# Reading an Interface: A Minibinder Against a DUF2258 Domain Protein

The target is a DUF2258 domain-containing protein from unclassified Candidatus Hadarchaeia, and the sequence shown may be one domain of it. The binder is a minibinder of 87 residues.

Target sequence: MDITEFIGRSVNAPKFLGTLERQGWFVSYTILLAEKHVEDPEGKRIVVAVVLLGDYLWNIQTIRFEEVVYGAERTRRKKLENPPPEIAEKILEEIKHAFERAKELPDHIKKRLEEFKAQTATEAGSF

Starting binder sequence: SSFEAENEAKIKEYEEAVKTGDLDKILDAIVKIPYETDAAKALVKLLELYGDDEARDAYVRAADKVKDRPEVVKLMREALVEYLKNN

Every structure and every effect on binding described here is computed by a prediction model; none is measured in a laboratory.

The site is mostly strands, with loops at its edge. It offers positive charge (target R64, R74, R76, R77), negative charge (target E35, E66, D55) and nonpolar surface (target F26, I31, L33, L52).

The starting binder meets it with two helices and a loop. In the loop, D52 forms a salt bridge with target R74. On helix 4, D53 reaches target H37, T75 and R77, R56 pairs with target E35 and E66, V60 rests against F26, and D64 hydrogen-bonds to T30. On helix 5, V73 lies against T30, binder R77 forms a salt bridge with D55, and L84 covers R64. Each round changes several residues of the current lead at once, so try to guess each outcome before reading on.

## Round 1: positions 50, 73 and 84

What do Y to W at position 50, V to A at position 73 and L to I at position 84 do together? In the starting design, Y50 on helix 3 only grazes target R74. V73 sits against T30, and L84 covers R64 while its backbone hydrogen-bonds to that residue.

Result: Computed binding goes down, and the current lead stays as it was. W50 still only grazes R74, A73 has just slight contact with T30 and I31, and I84 keeps its place on R64 but loses the backbone hydrogen bond. The smaller side chain at 73 probably covers less nonpolar surface, though the round cannot separate the three mutations.

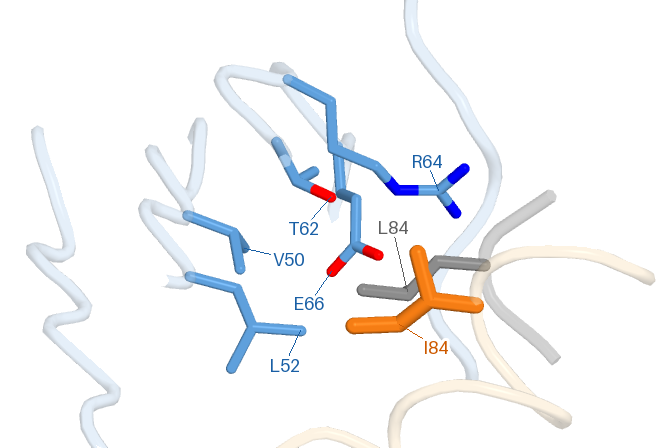
Close-up of L to I at position 84, with the old side chain gray, the new one orange and target residues including L52, T62, R64 and E66 blue. In every panel, a dashed line is a polar contact in that particular model; some don't hold up in repeat predictions, and the text doesn't count them.

## Round 2: positions 53, 54, 56 and 77

How does the lead respond to D to V at position 53, E to D at position 54, R to K at position 56 and R to M at position 77? D53 bonds to target H37, T75 and R77, while E54 has no lasting contact. R56 pairs with E35 and E66. Binder R77 pairs with D55, and its side chain also hydrogen-bonds to the backbone of I31 and L53.

Result: The predicted effect is strongly negative, and none of the four mutations is kept. The model no longer finds a placement it can trust, so no new contacts can be read. A likely factor is the loss of charge at 53 and 77, which leaves target R77 and D55 without those partners.

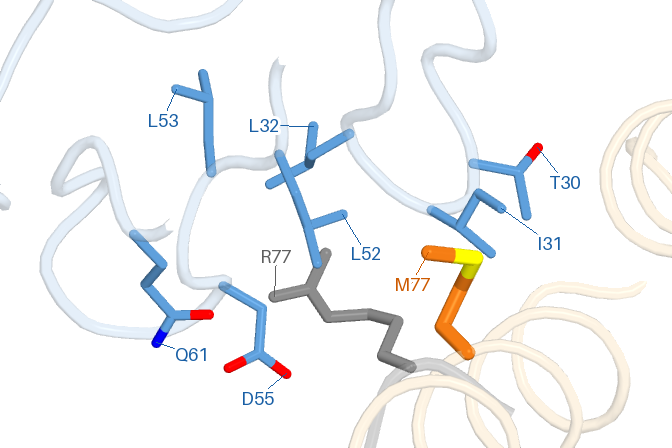
Close-up of R to M at position 77, the variant laid onto the earlier design's pose, with target residues including I31, L53 and D55.

## Round 3: positions 53, 64 and 87

What follows from D to I at position 53, D to S at position 64 and N to E at position 87? D53 has the contacts just described, D64 hydrogen-bonds to target T30, and N87, near the binder's end, lightly brushes R64 and K79.

Result: This set is heavily disfavored by the calculation, and the lead is unchanged. I53 makes only slight contact with target R77, S64 little more than grazes T30, and E87 brushes the same two residues as before. Isoleucine has no charge to offer R77, which is one probable reason.

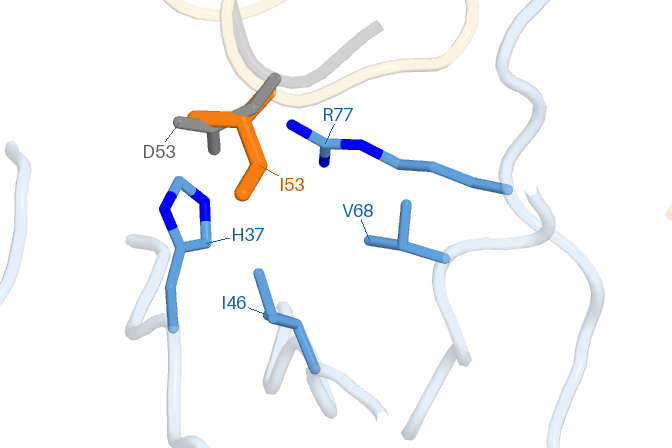
Close-up of D to I at position 53, the old binder laid onto the new pose, with target residues H37, I46, V68 and R77.

## Round 4: positions 4, 42, 51 and 53

Do E to D at position 4, A to V at position 42, G to E at position 51 and D to E at position 53 alter the outlook? E4 and A42 lie away from the target. G51, in the loop before helix 4, slightly touches target R77, and D53 is the acid already met.

Result: Computed binding holds about level, so the lead stays and these mutations are not carried forward. E53 keeps the bonds to H37 and T75 and the salt bridge with R77, while E51 gains a backbone-to-backbone hydrogen bond with R77. Glutamate is also negatively charged, which probably explains why it can stand in at 53.

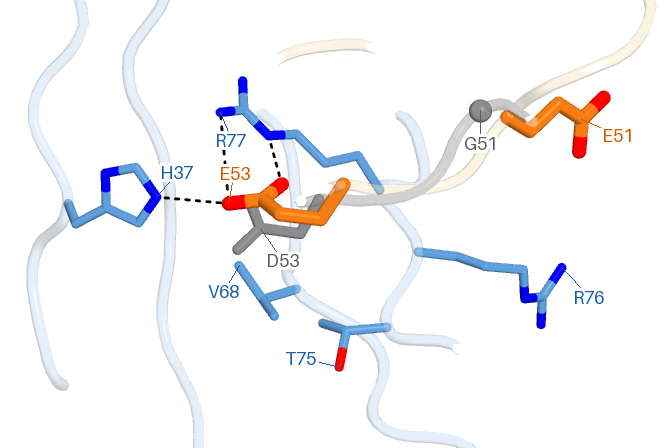
Close-up of D to E at position 53 and G to E at position 51, with target residues H37, V68, T75, R76 and R77.

## Round 5: positions 2, 8 and 46

What is the effect of S to E at position 2, E to K at position 8 and L to F at position 46? The first two sit on helix 1 and the third on helix 3. None of the old residues has a lasting contact with the target.

Result: Computed binding goes up by a large margin, and all three mutations enter the current lead. The new residues do not touch the target either. Nearby, the backbones of E48 and L49 gain hydrogen bonds to R76, and G51 gains one with R77, while D53 loses its backbone bond with T75. The contacts do not show which mutation matters, or why.

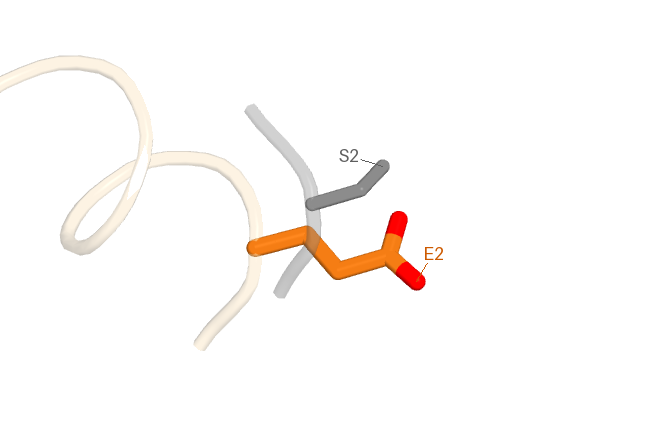
Close-up of S to E at position 2, the old binder laid onto the new pose, with no target residue close enough to be drawn.

## Round 6: positions 3, 49, 59 and 75

With that lead, what do F to Y at position 3, L to K at position 49, Y to F at position 59 and L to V at position 75 bring? F3 and L75 are away from the target. L49 hydrogen-bonds to R76 through its backbone, and Y59 on helix 4 lightly touches I31.

Result: The round is favored by the calculation, a plain gain, and all four mutations join the lead. K49 keeps the backbone bond to R76, and F59 now rests firmly against I31. Phenylalanine lacks tyrosine's polar hydroxyl, which may suit this nonpolar neighbor, but the gain belongs to the set.

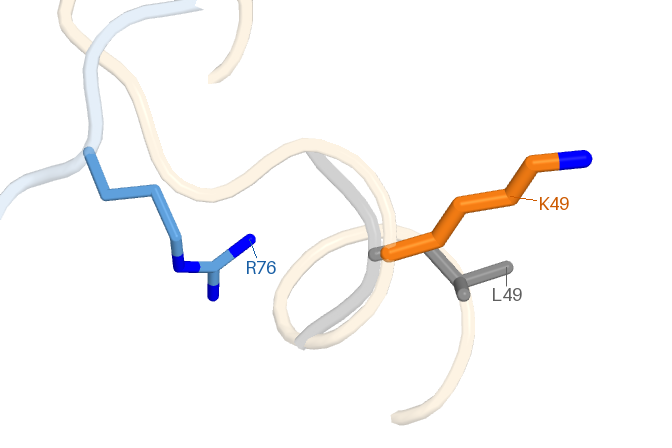
Close-up of L to K at position 49, with target residue R76.

## Round 7: positions 50, 51, 63 and 84

Can the lead take Y to I at position 50, G to I at position 51, A to L at position 63 and L to A at position 84? Y50 now lies along target R74 and hydrogen-bonds to it through its backbone. G51 pairs with R77 backbone to backbone, A63 grazes T30 and I31, and L84 covers R64.

Result: Computed binding drops sharply, and the lead stands. The binder is predicted in a different pose, where none of the four new residues has a lasting contact. Alanine at 84 is probably too small to cover R64 as leucine does, but the shift cannot be pinned on one mutation.

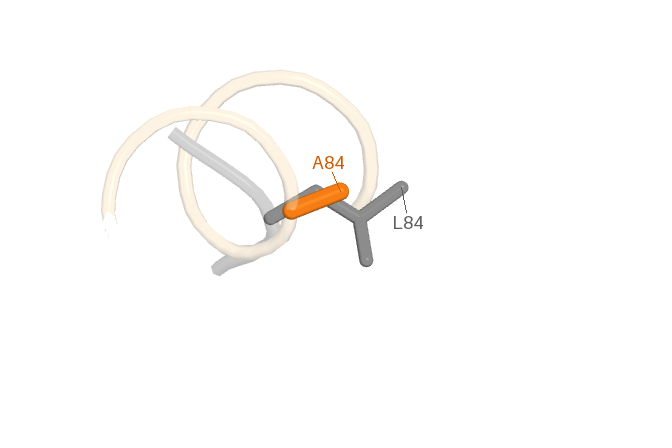
Close-up of L to A at position 84, the old binder laid onto the new pose, with no target residue close enough to be drawn.

## Round 8: positions 56, 60, 77 and 80

What happens with R to E at position 56, V to I at position 60, R to Q at position 77 and L to F at position 80? R56 pairs with E35 and E66, V60 rests on F26 and S28, binder R77 holds D55 and the backbone of I31 and L53, and L80 lightly touches I31 and L52.

Result: The predicted effect is negative and large, so nothing carries over. E56 now sits near E35, like charge beside like, though it pairs with target R77. Q77 keeps hydrogen bonds to the I31 and L53 backbone but gives up the salt bridge with D55. I60 keeps its contacts, and F80 gains L33 and L52. The reversed charge at 56 is a likely cost.

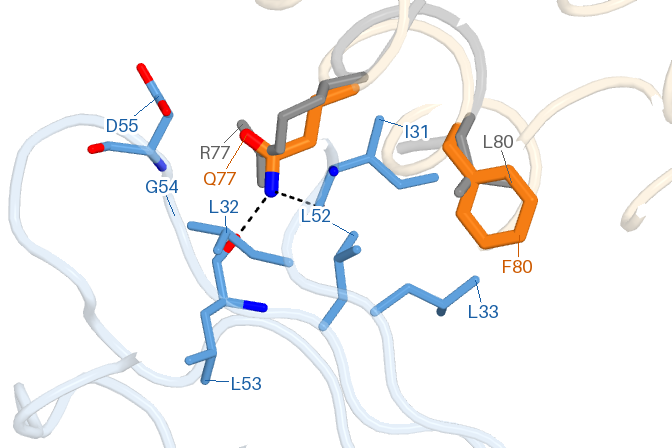
Close-up of R to Q at position 77 and L to F at position 80, with target residues including I31, L33, L52, L53 and D55.

## Round 9: positions 47, 56 and 64

How does the lead fare with L to Y at position 47, R to V at position 56 and D to E at position 64? L47 on helix 3 does not touch the target, R56 pairs with E35 and E66, and D64 hydrogen-bonds to T30.

Result: The calculation strongly disfavors this set, and the lead remains. The pose is a different one: V56 lies against target W58 and I109, and E64 against F116. Valine cannot pair with E35 and E66, which probably weakens the hold on the original site.

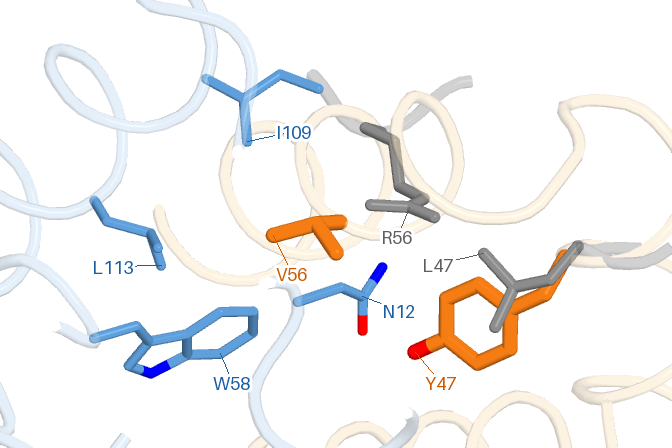
Close-up of R to V at position 56 and L to Y at position 47, the old binder laid onto the new pose, with target residues N12, W58, I109 and L113.

## Round 10: positions 49, 50, 60 and 64

What comes of K to R at position 49, Y to I at position 50, V to S at position 60 and D to E at position 64? K49 bonds to R76 through its backbone, Y50 lies along R74, V60 covers F26 and S28, and D64 bonds to T30.

Result: Down goes computed binding, by a wide margin, and the lead is kept. E64 hydrogen-bonds to both S28 and T30, yet I50 only grazes R74 and S60 touches F26 but no longer S28. Serine is small and polar, probably a poorer match for F26 than valine.

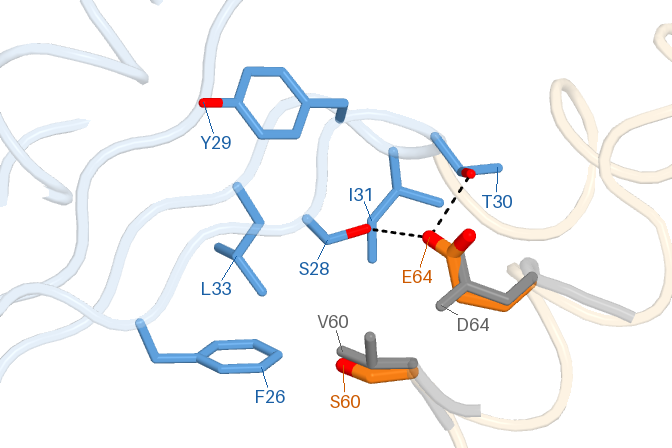
Close-up of V to S at position 60 and D to E at position 64, with target residues including F26, S28, T30 and I31.

## Round 11: positions 47, 56, 83 and 87

What do L to A at position 47, R to V at position 56, Y to N at position 83 and N to M at position 87 do? L47 is off the target, R56 holds E35 and E66, Y83 on helix 5 grazes target R77, and N87 brushes R64 and K79.

Result: A large negative effect is predicted, and the lead does not change. The model gives no dependable placement, so the new contacts stay unknown. The missing positive charge at 56 is a plausible contributor.

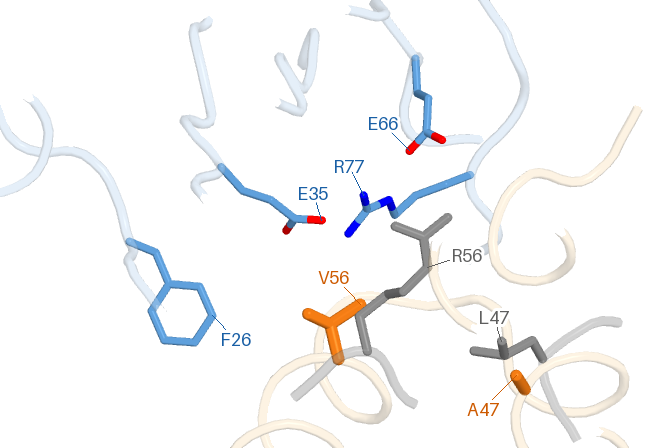
Close-up of R to V at position 56 and L to A at position 47, with target residues F26, E35, E66 and R77.

## Round 12: positions 47, 48, 51 and 56

Now L to M at position 47, E to D at position 48, G to E at position 51 and R to L at position 56: which way does the prediction move? E48 bonds to R76 through its backbone, G51 pairs with the backbone of R77, R56 holds E35 and E66, and L47 touches nothing on the target.

Result: It moves far down, and the lead holds. E51 adds a salt bridge with R76 and L56 finds L33, but the backbone bonds from 48 and 49 to R76 disappear. Leucine leaves E35 and E66 without their charged partner, a probable part of the loss.

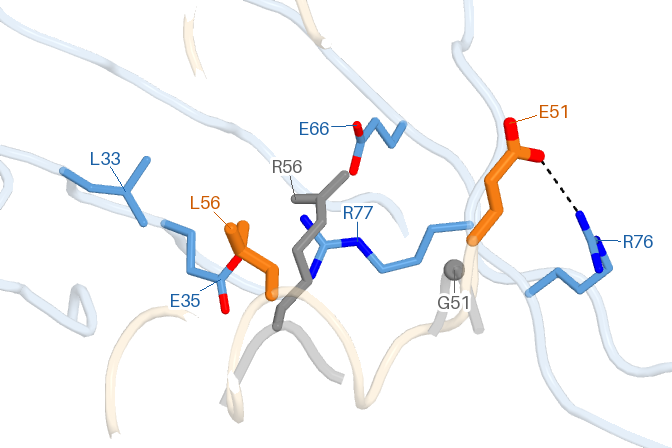
Close-up of R to L at position 56 and G to E at position 51, with target residues L33, E35, E66, R76 and R77.

## Round 13: positions 48, 52 and 59

What is the result of E to D at position 48, D to E at position 52 and F to H at position 59? E48 bonds to R76 through its backbone, D52 forms a salt bridge with R74, and F59 rests on I31.

Result: The set is disfavored by the calculation, plainly rather than drastically, and is not adopted. E52 keeps the salt bridge with R74, but D48 only grazes R76 and H59 only grazes I31. Histidine is more polar than phenylalanine, so it probably suits I31 less well.

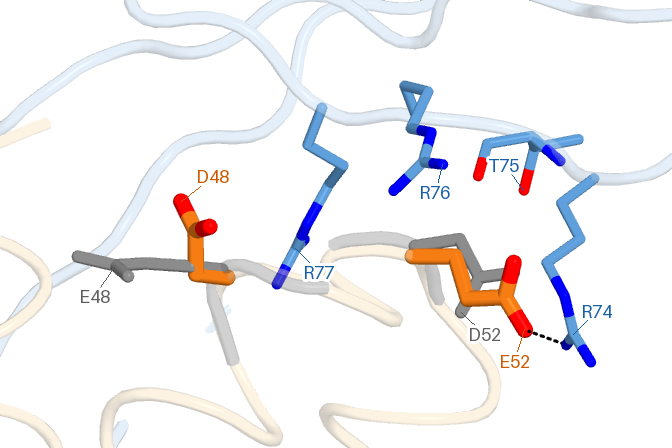
Close-up of D to E at position 52 and E to D at position 48, with target residues R74, T75, R76 and R77.

## Round 14: positions 52, 53 and 60

How do D to Q at position 52, D to N at position 53 and V to T at position 60 perform? D52 pairs with R74, D53 with H37 and target R77, and V60 covers F26 and S28.

Result: Computed binding falls, again by a plain amount, and the lead survives. Q52 still lies against R74, N53 hydrogen-bonds to R77 but loses H37, and T60 keeps only F26. Both salt bridges are gone because the new side chains at 52 and 53 are neutral, which likely contributes.

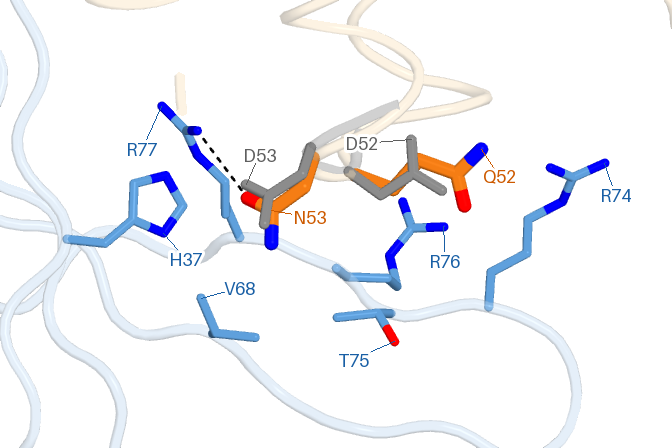
Close-up of D to N at position 53 and D to Q at position 52, with target residues including H37, R74, R76 and R77.

## Round 15: positions 67, 83 and 84

What change do K to L at position 67, Y to E at position 83 and L to H at position 84 make? K67, in the loop after helix 4, grazes T30, Y83 grazes target R77, and L84 covers R64 and bonds to it through its backbone.

Result: The predicted effect is severely negative, and the lead is retained. The pose differs, and none of the three new residues keeps a lasting contact. Histidine at 84 is more polar than leucine and may cover R64 less well, but the contacts do not settle the cause.

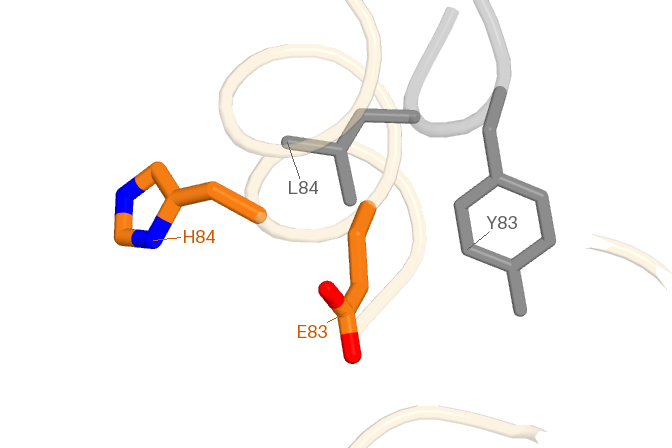
Close-up of L to H at position 84 and Y to E at position 83, the old binder laid onto the new pose, with no target residue close enough to be drawn.

## Round 16: positions 56, 59, 60 and 73

What do R to W at position 56, F to E at position 59, V to M at position 60 and V to H at position 73 do to the lead? R56 holds E35 and E66, F59 rests on I31, V60 covers F26 and S28, and V73 lies against T30.

Result: Computed binding collapses, and the lead is untouched. No reliable placement emerges, so there are no new contacts to interpret. Tryptophan brings no positive charge for E35 and E66, one likely reason among several.

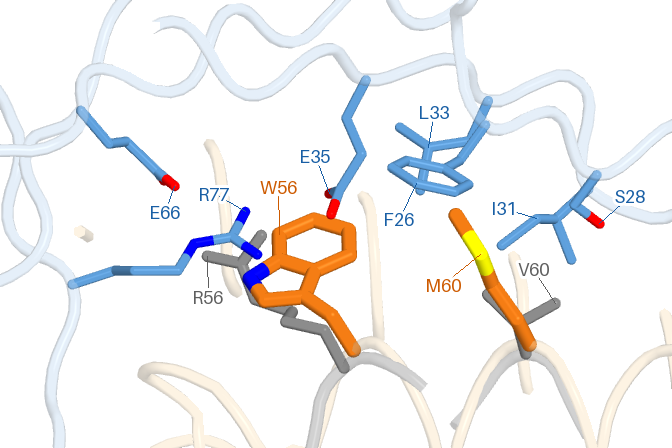
Close-up of R to W at position 56 and V to M at position 60, with target residues including F26, S28, E35, E66 and R77.

## The final design

The best design is the lead set in round 6. It carries seven mutations: S2E, F3Y, E8K, L46F, L49K, Y59F and L75V. Its predicted binding is far better than the start's, and its interface is modelled with confidence.

Final binder sequence: SEYEAENKAKIKEYEEAVKTGDLDKILDAIVKIPYETDAAKALVKFLEKYGDDEARDAFVRAADKVKDRPEVVKVMREALVEYLKNN

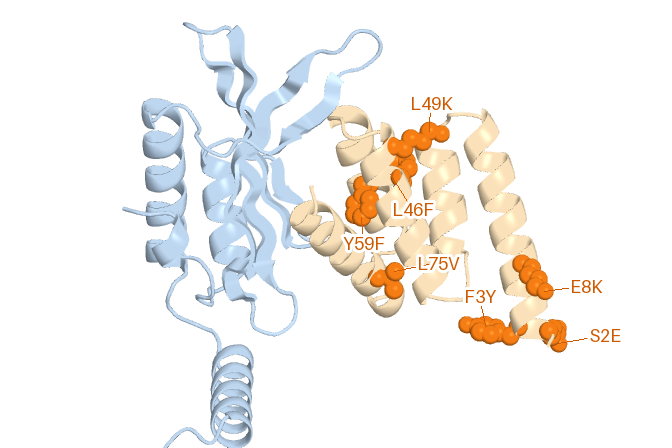
The whole final complex, with the target pale blue, the binder pale orange and the side chains that differ from the start shown as orange spheres.

## What this target wants from a binder

The predictions favor matched charge first. Position 56 faces E35 and E66, and arginine is the best residue tried there: K, E, V, L and W all come in sets that fall sharply. Lysine's failure, alongside changes at 53 and 77, leaves open whether positive charge alone is enough. Position 77 favors arginine, facing D55; M and Q both appear in large losses.

Position 53 favors an acid facing target R77. Glutamate holds level there, while V, I and N accompany losses. Aspartate is the safest choice at 52, since even glutamate, which keeps the salt bridge with R74, sits in a losing set. At 64, aspartate beats sets containing S or E, although glutamate keeps the bond to T30.

The nonpolar positions favor a close fit. Valine at 60 outlasts I, S, T and M, and valine at 73 outlasts A and H. Leucine at 84 outlasts I, A and H, and phenylalanine at 59 does better than H or E. Tyrosine at 50 is preferable to W or I on present evidence. The stretch from 48 to 51 works largely through its backbone, so changes there deserve care, though glutamate at 51 is tolerated in one set.

Avoid removing or reversing charge at 53, 56 and 77, and avoid putting polar groups against F26 and I31. Do not ignore residues away from the interface: the largest gain comes from three that never touch the target. Because mutations always arrive in groups, each of these preferences is a lead to test singly, not a settled rule.